Minibinder variants against the Nocardia plasmid replication, integration and excision activator

The binder covers a largely nonpolar surface of the plasmid replication, integration and excision activator from Nocardia. Part of that surface is a basic helical stretch near the N terminus and the tyrosine-bearing loop that follows it. The rest comes mainly from strands that present proline, isoleucine, leucine and tyrosine side chains.

Target sequence: MATENEYDRRKDPRYPVPFPDHFHAGLLQLGEVRPDNEYTGDPNRPGPQKRDPVTGQPVWKISVTDPGESNPRRASFEVFLLSDTEPVPPSEEIRPGVRWIELTGMTISPRIAGQGEYKYLSRTIRATGYAQPPTSPRSSGSSGQKSA

Starting binder sequence: SELEDHVENMEEFFEFLDKAPPDKRREFKLKVVFLYRDMERYLKAKPIFDESDPRLQEVMRRIREVIEELRREQ

Backbone model:
């Protein structure tokens, strides 16, 4: 019998999406970057950090809120970061545990989740890192950059 | 082919949409339209968007239908 956990890349397409096209009001990170670990059945003994089956990189996760989303039930979710080392957000906190972020290498993977007749459409958002504020003054008011 | 893999995934999303409960249907229609847009952009950037493919043509027809339904529901 085939194993139920075999990864099928054909069912996990990853569509590049420019960050501003998807998050036109920016994105707030809540809390710290965390490793995305395998579950062992014991919350006090996390498994090894998951690796992305496509890139082989360690997987990290962050909790985010999209202030441009009008439906509060859709406004908060997790994003996965694919990086050999722990990503470090470049922006300062605006409140304890809250910072504006922008993401590079962002992809969206649609998926059908849930079971039976209670299936729902979901998505996985991945990125390869944090964007730095733009250094060129092509548009006024770029992403809260103070001095340059 | 890579095109047919993406089209097959979209066909699965339409089957899911067809079975959606009435109170969730508008939300799912919106999600499917946005996912198609992301797929279309990707396929066009990697010259594998072949408008002569009959399965892709049917997906495109279904998307236009869903968009029209969304407009009528406003």

The binder has 74 residues and meets the target with two helices. Helix 1 reaches from target Arg10, Lys11 and Tyr15 to the strand residues Ile112 and Leu121, and helix 2 runs from target Tyr120 past Pro110 to Tyr15 and Pro16. All structures and binding outcomes here are a computer model's predictions, not measurements. Each design makes one substitution in the baseline, meaning the best design up to that point.

Design 1. Relative to the starting baseline, a binder with asparagine in place of Leu35 probably binds far worse. Leu35, on helix 2, rests against target Pro110. The variant cannot be placed on the target with confidence, so its contacts are unknown, and the loss of nonpolar packing in this sequence is only a tentative explanation. The baseline is unchanged.

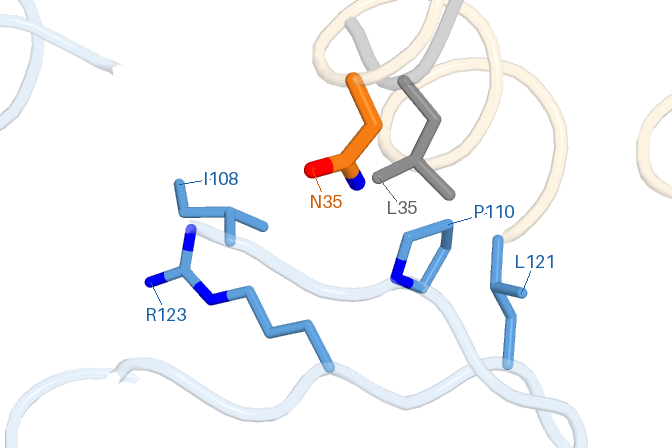
Asparagine (orange) in place of Leu35 (gray), with the variant laid onto the earlier design's pose near target Ile108, Pro110, Leu121 and Arg123 (blue). In every panel, a dashed line is a polar contact in that particular model; some don't hold up in repeat predictions, and the text doesn't count them.

Design 2. Leucine in place of Asp38, set against the baseline, gives stronger predicted binding. The aspartate on helix 2 lies against target Tyr15, and leucine keeps that contact while also reaching Ile108. Elsewhere, binder His6 picks up target Pro13 and binder Phe34 meets target His22, while binder Phe13 leaves target Arg111. A hydrocarbon side chain probably suits the space between a ring and an isoleucine better than a carboxylate, which is costly to take out of water. Leu38 is carried forward.

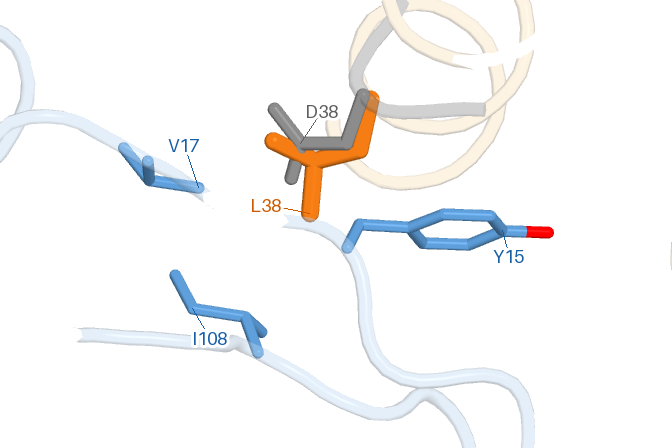
Leucine in place of Asp38, with target Tyr15, Val17 and Ile108.

Design 3. Once leucine stands in place of His6, binding is expected to decrease sharply relative to the baseline. His6, on helix 1, hydrogen bonds to target Tyr15 and packs against both it and Pro13, whereas leucine only grazes Tyr15. Binder Leu38 also slips from target Tyr15 to Val17, and binder Met39 gains target Pro110. Leucine has neither a flat ring nor a polar group, which may loosen the whole arrangement around the tyrosine. His6 stays.

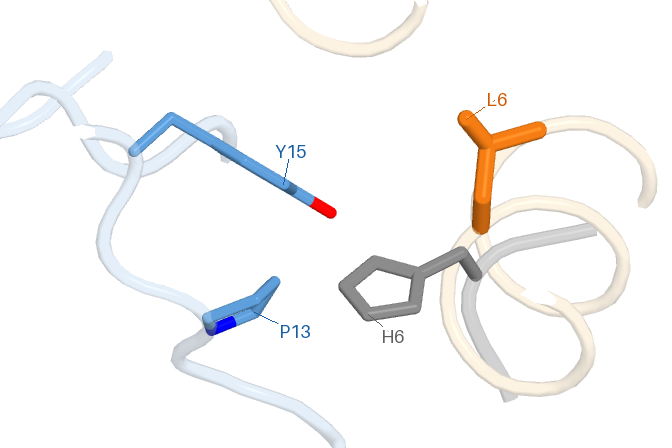
Leucine in place of His6, beside target Pro13 and Tyr15.

Design 4. When you put tyrosine in place of Phe13, predicted affinity for the target rises greatly. Phenylalanine at this helix 1 position touches target Pro110, Ile112 and Leu121. Tyrosine keeps Pro110 and Leu121, and binder His6 loses its contact with target Pro13. The added hydroxyl has no hydrogen bond to the target in this model, so the contacts do not explain the gain. Tyr13 joins Leu38 in the baseline.

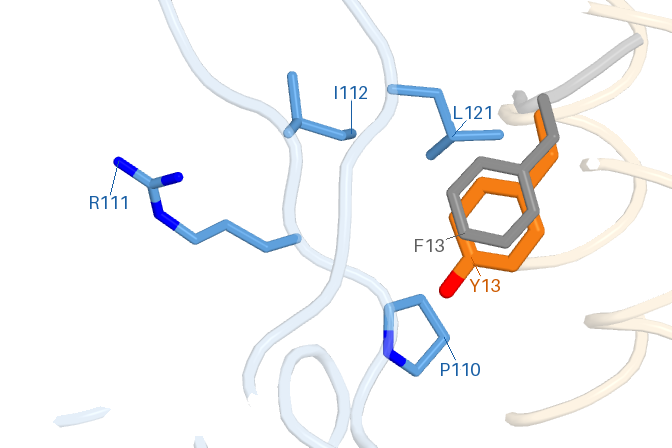
Tyrosine in place of Phe13, with target Pro110, Arg111, Ile112 and Leu121.

Design 5. With leucine in place of Tyr13, the binder is predicted to hold the target much as before. Leucine still meets target Pro110 and trades Leu121 for Ile112, which binder Glu12 stops touching. A sizeable aliphatic side chain can apparently cover this nonpolar patch about as well as the tyrosine ring. Without a clear gain, the baseline keeps Tyr13.

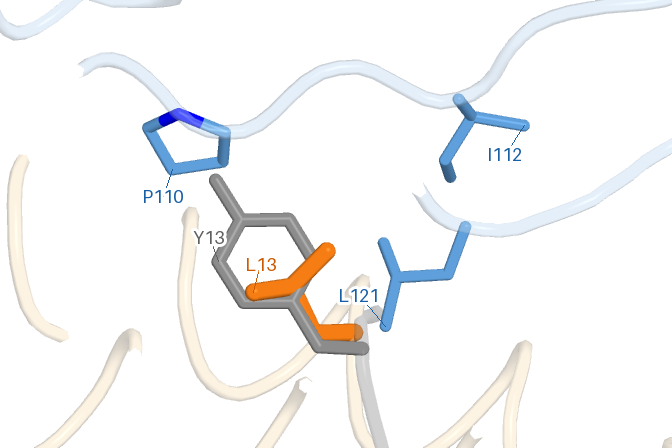
Leucine in place of Tyr13, near target Pro110, Ile112 and Leu121.

Design 6. Compared with the baseline, the variant with glutamine in place of Met39 is predicted to bind far worse. Both side chains reach from helix 2 to target Tyr15, but with glutamine, binder Tyr13 loses target Leu121. The two residues are similar in length, so the likely cost is polarity: an amide that prefers water replaces a thioether well suited to an aromatic neighbor. Met39 is retained.

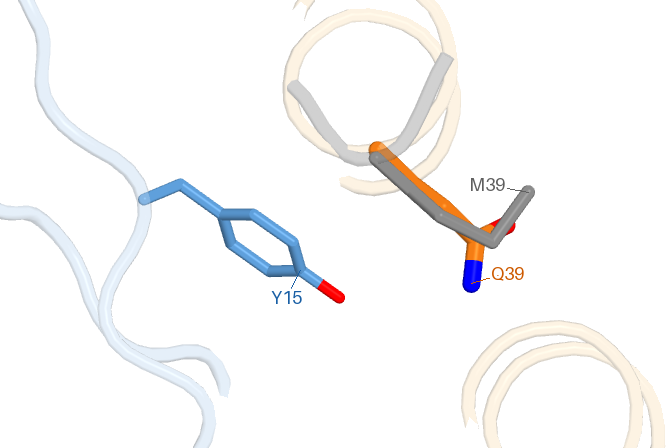
Glutamine in place of Met39, next to target Tyr15.

Design 7. Phenylalanine in place of Leu38 versus the baseline: much weaker predicted binding. The ring keeps leucine's contacts with target Tyr15 and Ile108 and adds Val17, so lost contacts cannot account for the drop. One inference is that the larger, more rigid side chain fits this space poorly, even though it touches more of the target. Leu38 stays.

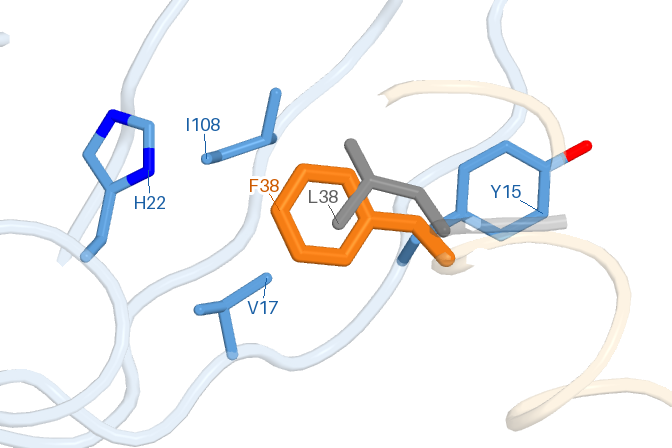
Phenylalanine in place of Leu38, among target Tyr15, Val17, His22 and Ile108.

Design 8. Once phenylalanine is in place of Lys31, binding is expected to stay about level with the baseline. The lysine, on helix 2, lies against target Leu121 and hydrogen bonds to its backbone. Phenylalanine gives up that bond and spreads over target Pro110, Leu121, Ser122 and Arg123. Meanwhile binder Tyr13 gains packing with target Arg111 and hydrogen bonds to the backbone of Pro110 and Arg111. The new interactions may simply offset the lost one, and Lys31 is kept.

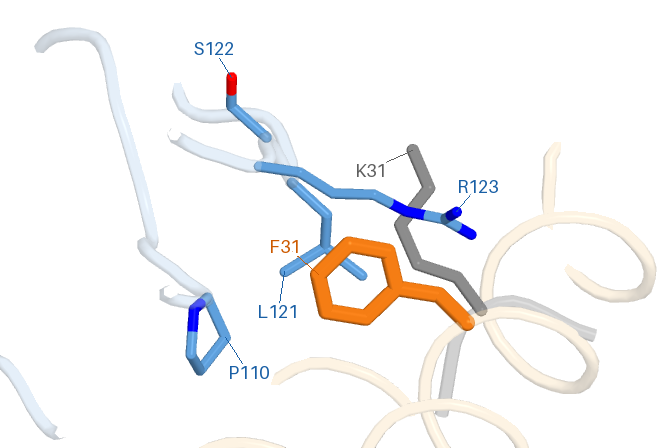
Phenylalanine in place of Lys31, with target Pro110, Leu121, Ser122 and Arg123.

Design 9. When you put lysine in place of Glu12, computed affinity falls steeply. Glu12, on helix 1, forms a salt bridge with target Lys11 and leans on Ile112, while the new lysine finds no lasting partner. Reversing the charge probably turns attraction to Lys11 into repulsion. Added contacts of binder His6 with target Pro13 and binder Tyr13 with target Ile112 do not compensate, and Glu12 remains.

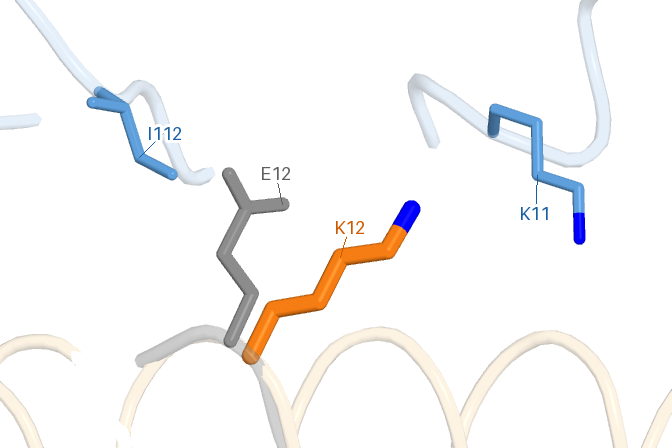
Lysine in place of Glu12, near target Lys11 and Ile112.

Design 10. With aspartate in place of Glu8, the modelled binder may well bind about as it did before. Glu8, on helix 1, only brushes target Lys11, and the shorter aspartate makes no persistent contact. The charge is preserved and there is little contact to lose, which probably explains the tolerance. The baseline keeps Glu8.

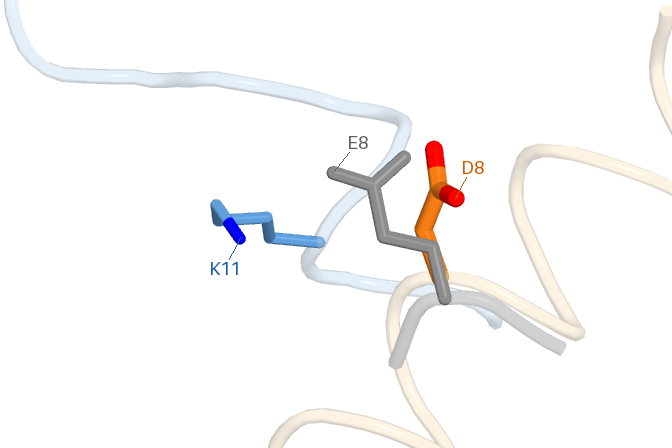
Aspartate in place of Glu8, with target Lys11.

Design 11. Relative to the baseline, lysine in place of Arg41 is predicted to give about the same binding. In the current baseline, this helix 2 arginine forms a salt bridge with target Asp21, and lysine does likewise. Either positive group seems able to serve the aspartate, with no evident need for arginine's broader head group. Arg41 is left in place.

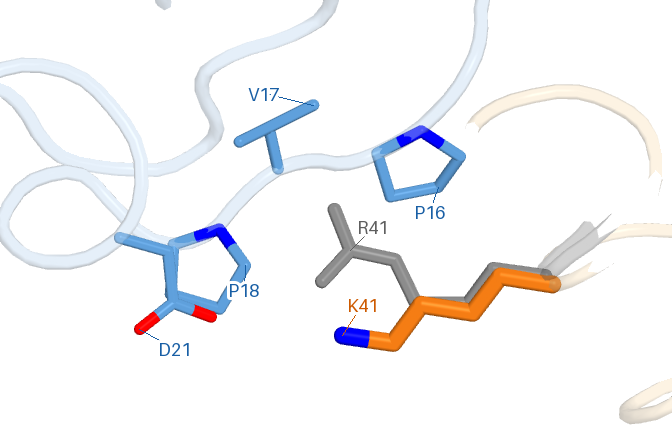
Lysine in place of Arg41, alongside target Pro16, Val17, Pro18 and Asp21.

Design 12. Valine in place of His6, set against the baseline, comes out far weaker in predicted binding. The hydrogen bond and packing with target Tyr15 give way to a glancing contact, although binder Tyr13 gains target Ile112. Like leucine, valine has no side-chain group that can hydrogen bond, which supports the idea that a nonpolar residue cannot do the histidine's job. His6 is retained.

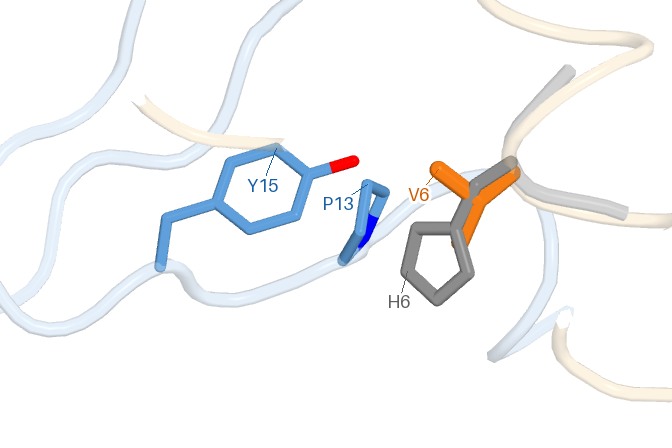
Valine in place of His6, with target Pro13 and Tyr15.

Design 13. Once tyrosine stands in place of His6, binding is expected to drop far below that of the baseline. Histidine packs and hydrogen bonds with target Tyr15, but the variant yields no reliable bound structure for comparison. Tyrosine offers both a ring and a hydrogen-bonding group, so the site may depend on histidine's smaller size or the placement of its nitrogens. The baseline is unchanged.

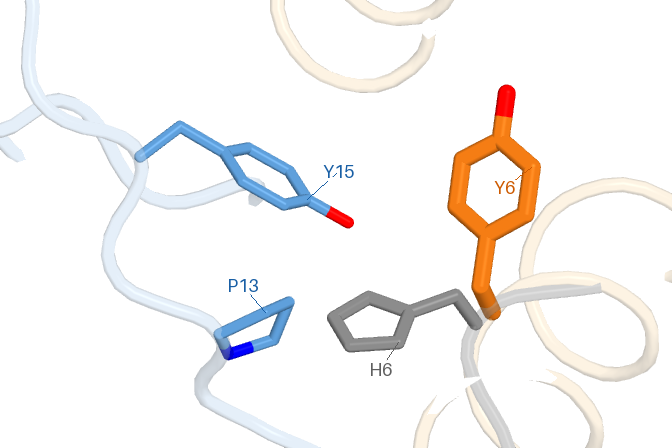
Tyrosine in place of His6, with the variant laid onto the earlier design's pose beside target Pro13 and Tyr15.

Design 14. When you put valine in place of Tyr13, predicted affinity falls. Valine holds on to target Leu121 but loses Pro110. Along the same helix, binder Glu12 loses both its salt bridge to target Lys11 and its contact with Ile112, and binder Asn9 exchanges a hydrogen bond to the backbone of target Arg10 for contact with Pro13. Since leucine is tolerated here, the short, beta-branched valine may lack the reach to seat helix 1. Tyr13 stays.

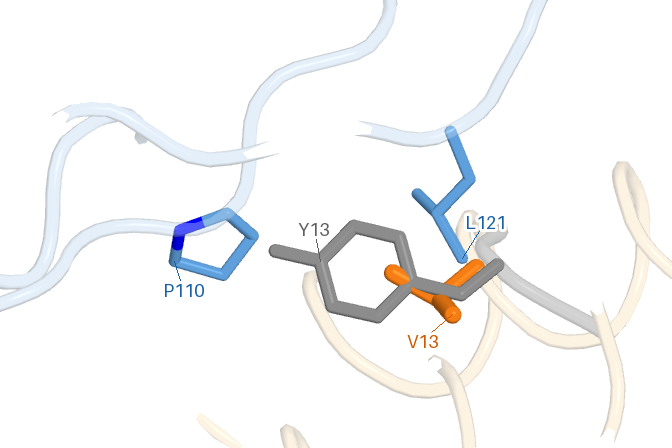
Valine in place of Tyr13, near target Pro110 and Leu121.

Design 15. With asparagine in place of Leu35, the binder is predicted to bind more avidly than the baseline. Leucine here touches target Pro110 and Leu121, and asparagine keeps only Pro110. Binder Tyr13 shifts from target Leu121 to Ile112, while binder Phe28 gains Leu121. This repacking may help, but the contacts offer no firm explanation. The same substitution fares far worse in design 1, which lacks Leu38 and Tyr13, so its effect seems to depend on one or both of them. Asn35 is carried forward.

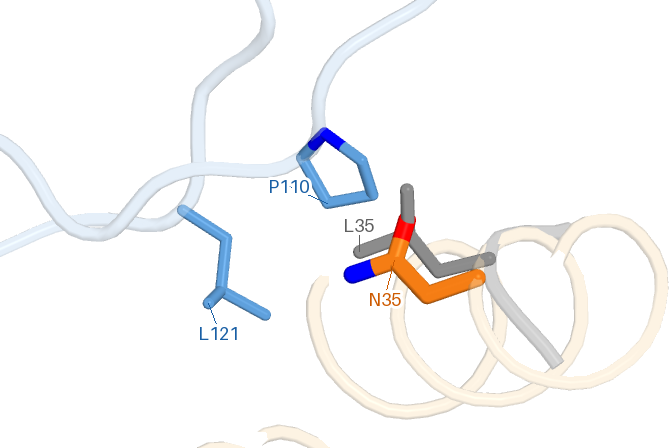
Asparagine in place of Leu35, with target Pro110 and Leu121.

Design 16. Next to the baseline, a binder with histidine in place of Phe28 is expected to bind about equally well. Either ring, projecting from helix 2, rests on target Leu121. The preserved contact suggests that this position can accept a smaller, more polar ring. Phe28 is kept.

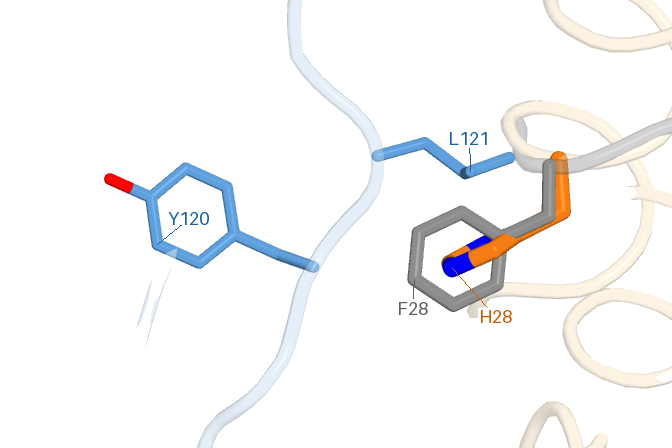
Histidine in place of Phe28, beside target Tyr120 and Leu121.

Design 17. Phenylalanine in place of Tyr13 versus the baseline: roughly equivalent predicted binding. Phenylalanine keeps target Pro110 and Ile112 and adds Arg111 and Leu121, while binder Glu12 loses its contact with Ile112. The large advantage of tyrosine in design 4 does not recur now that Asn35 is present. Positions 13 and 35 both touch target Pro110 and may influence each other. Tyr13 remains.

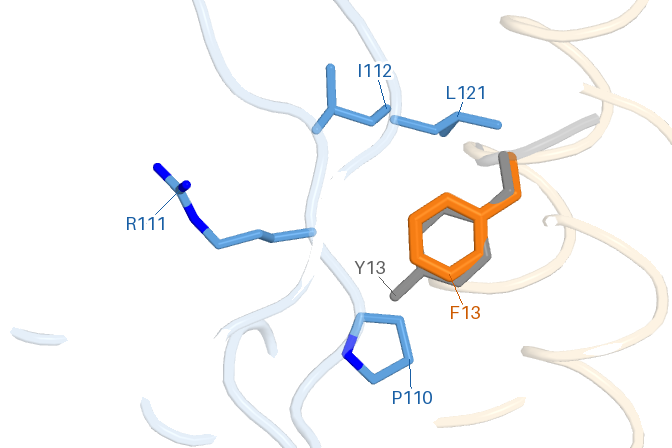
Phenylalanine in place of Tyr13, with target Pro110, Arg111, Ile112 and Leu121.

The best overall is design 15, which carries tyrosine in place of Phe13, asparagine in place of Leu35 and leucine in place of Asp38. It is predicted to bind far better than the starting binder, and its interface is modelled with confidence.

Final binder sequence: SELEDHVENMEEYFEFLDKAPPDKRREFKLKVVFNYRLMERYLKAKPIFDESDPRLQEVMRRIREVIEELRREQ

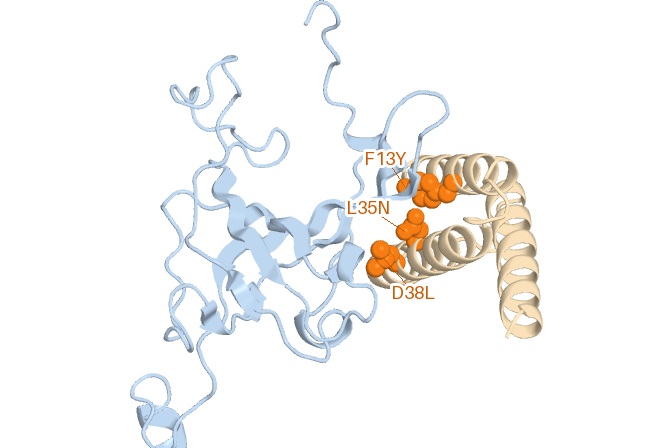
The whole final complex, with the target in pale blue, the binder in pale orange and the side chains that differ from the start as orange spheres.

The predictions favor a binder that closely surrounds target Tyr15. That calls for histidine at binder position 6 to hydrogen bond with it, and moderately sized nonpolar side chains, leucine at 38 and methionine at 39, to pack against it alongside Tyr42. They also favor an acidic residue at 12, facing target Lys11. At 41, arginine and lysine pair about equally well with target Asp21.

Over the strand patch of target Pro110, Ile112 and Leu121, the predictions favor a large, mostly nonpolar side chain at binder position 13. Tyrosine matches or beats each alternative tried there. Binder Phe16 also covers this patch, though no variant tests it. Asparagine at 35 is favored with Tyr13 and Leu38 present, and strongly disfavored in the starting sequence. Positions 8, 28 and 31 each tolerate the substitution tried, without a predicted gain.

The choices the predictions count against are leucine, valine or tyrosine at binder position 6, lysine at 12, valine at 13, aspartate or phenylalanine at 38, and glutamine at 39.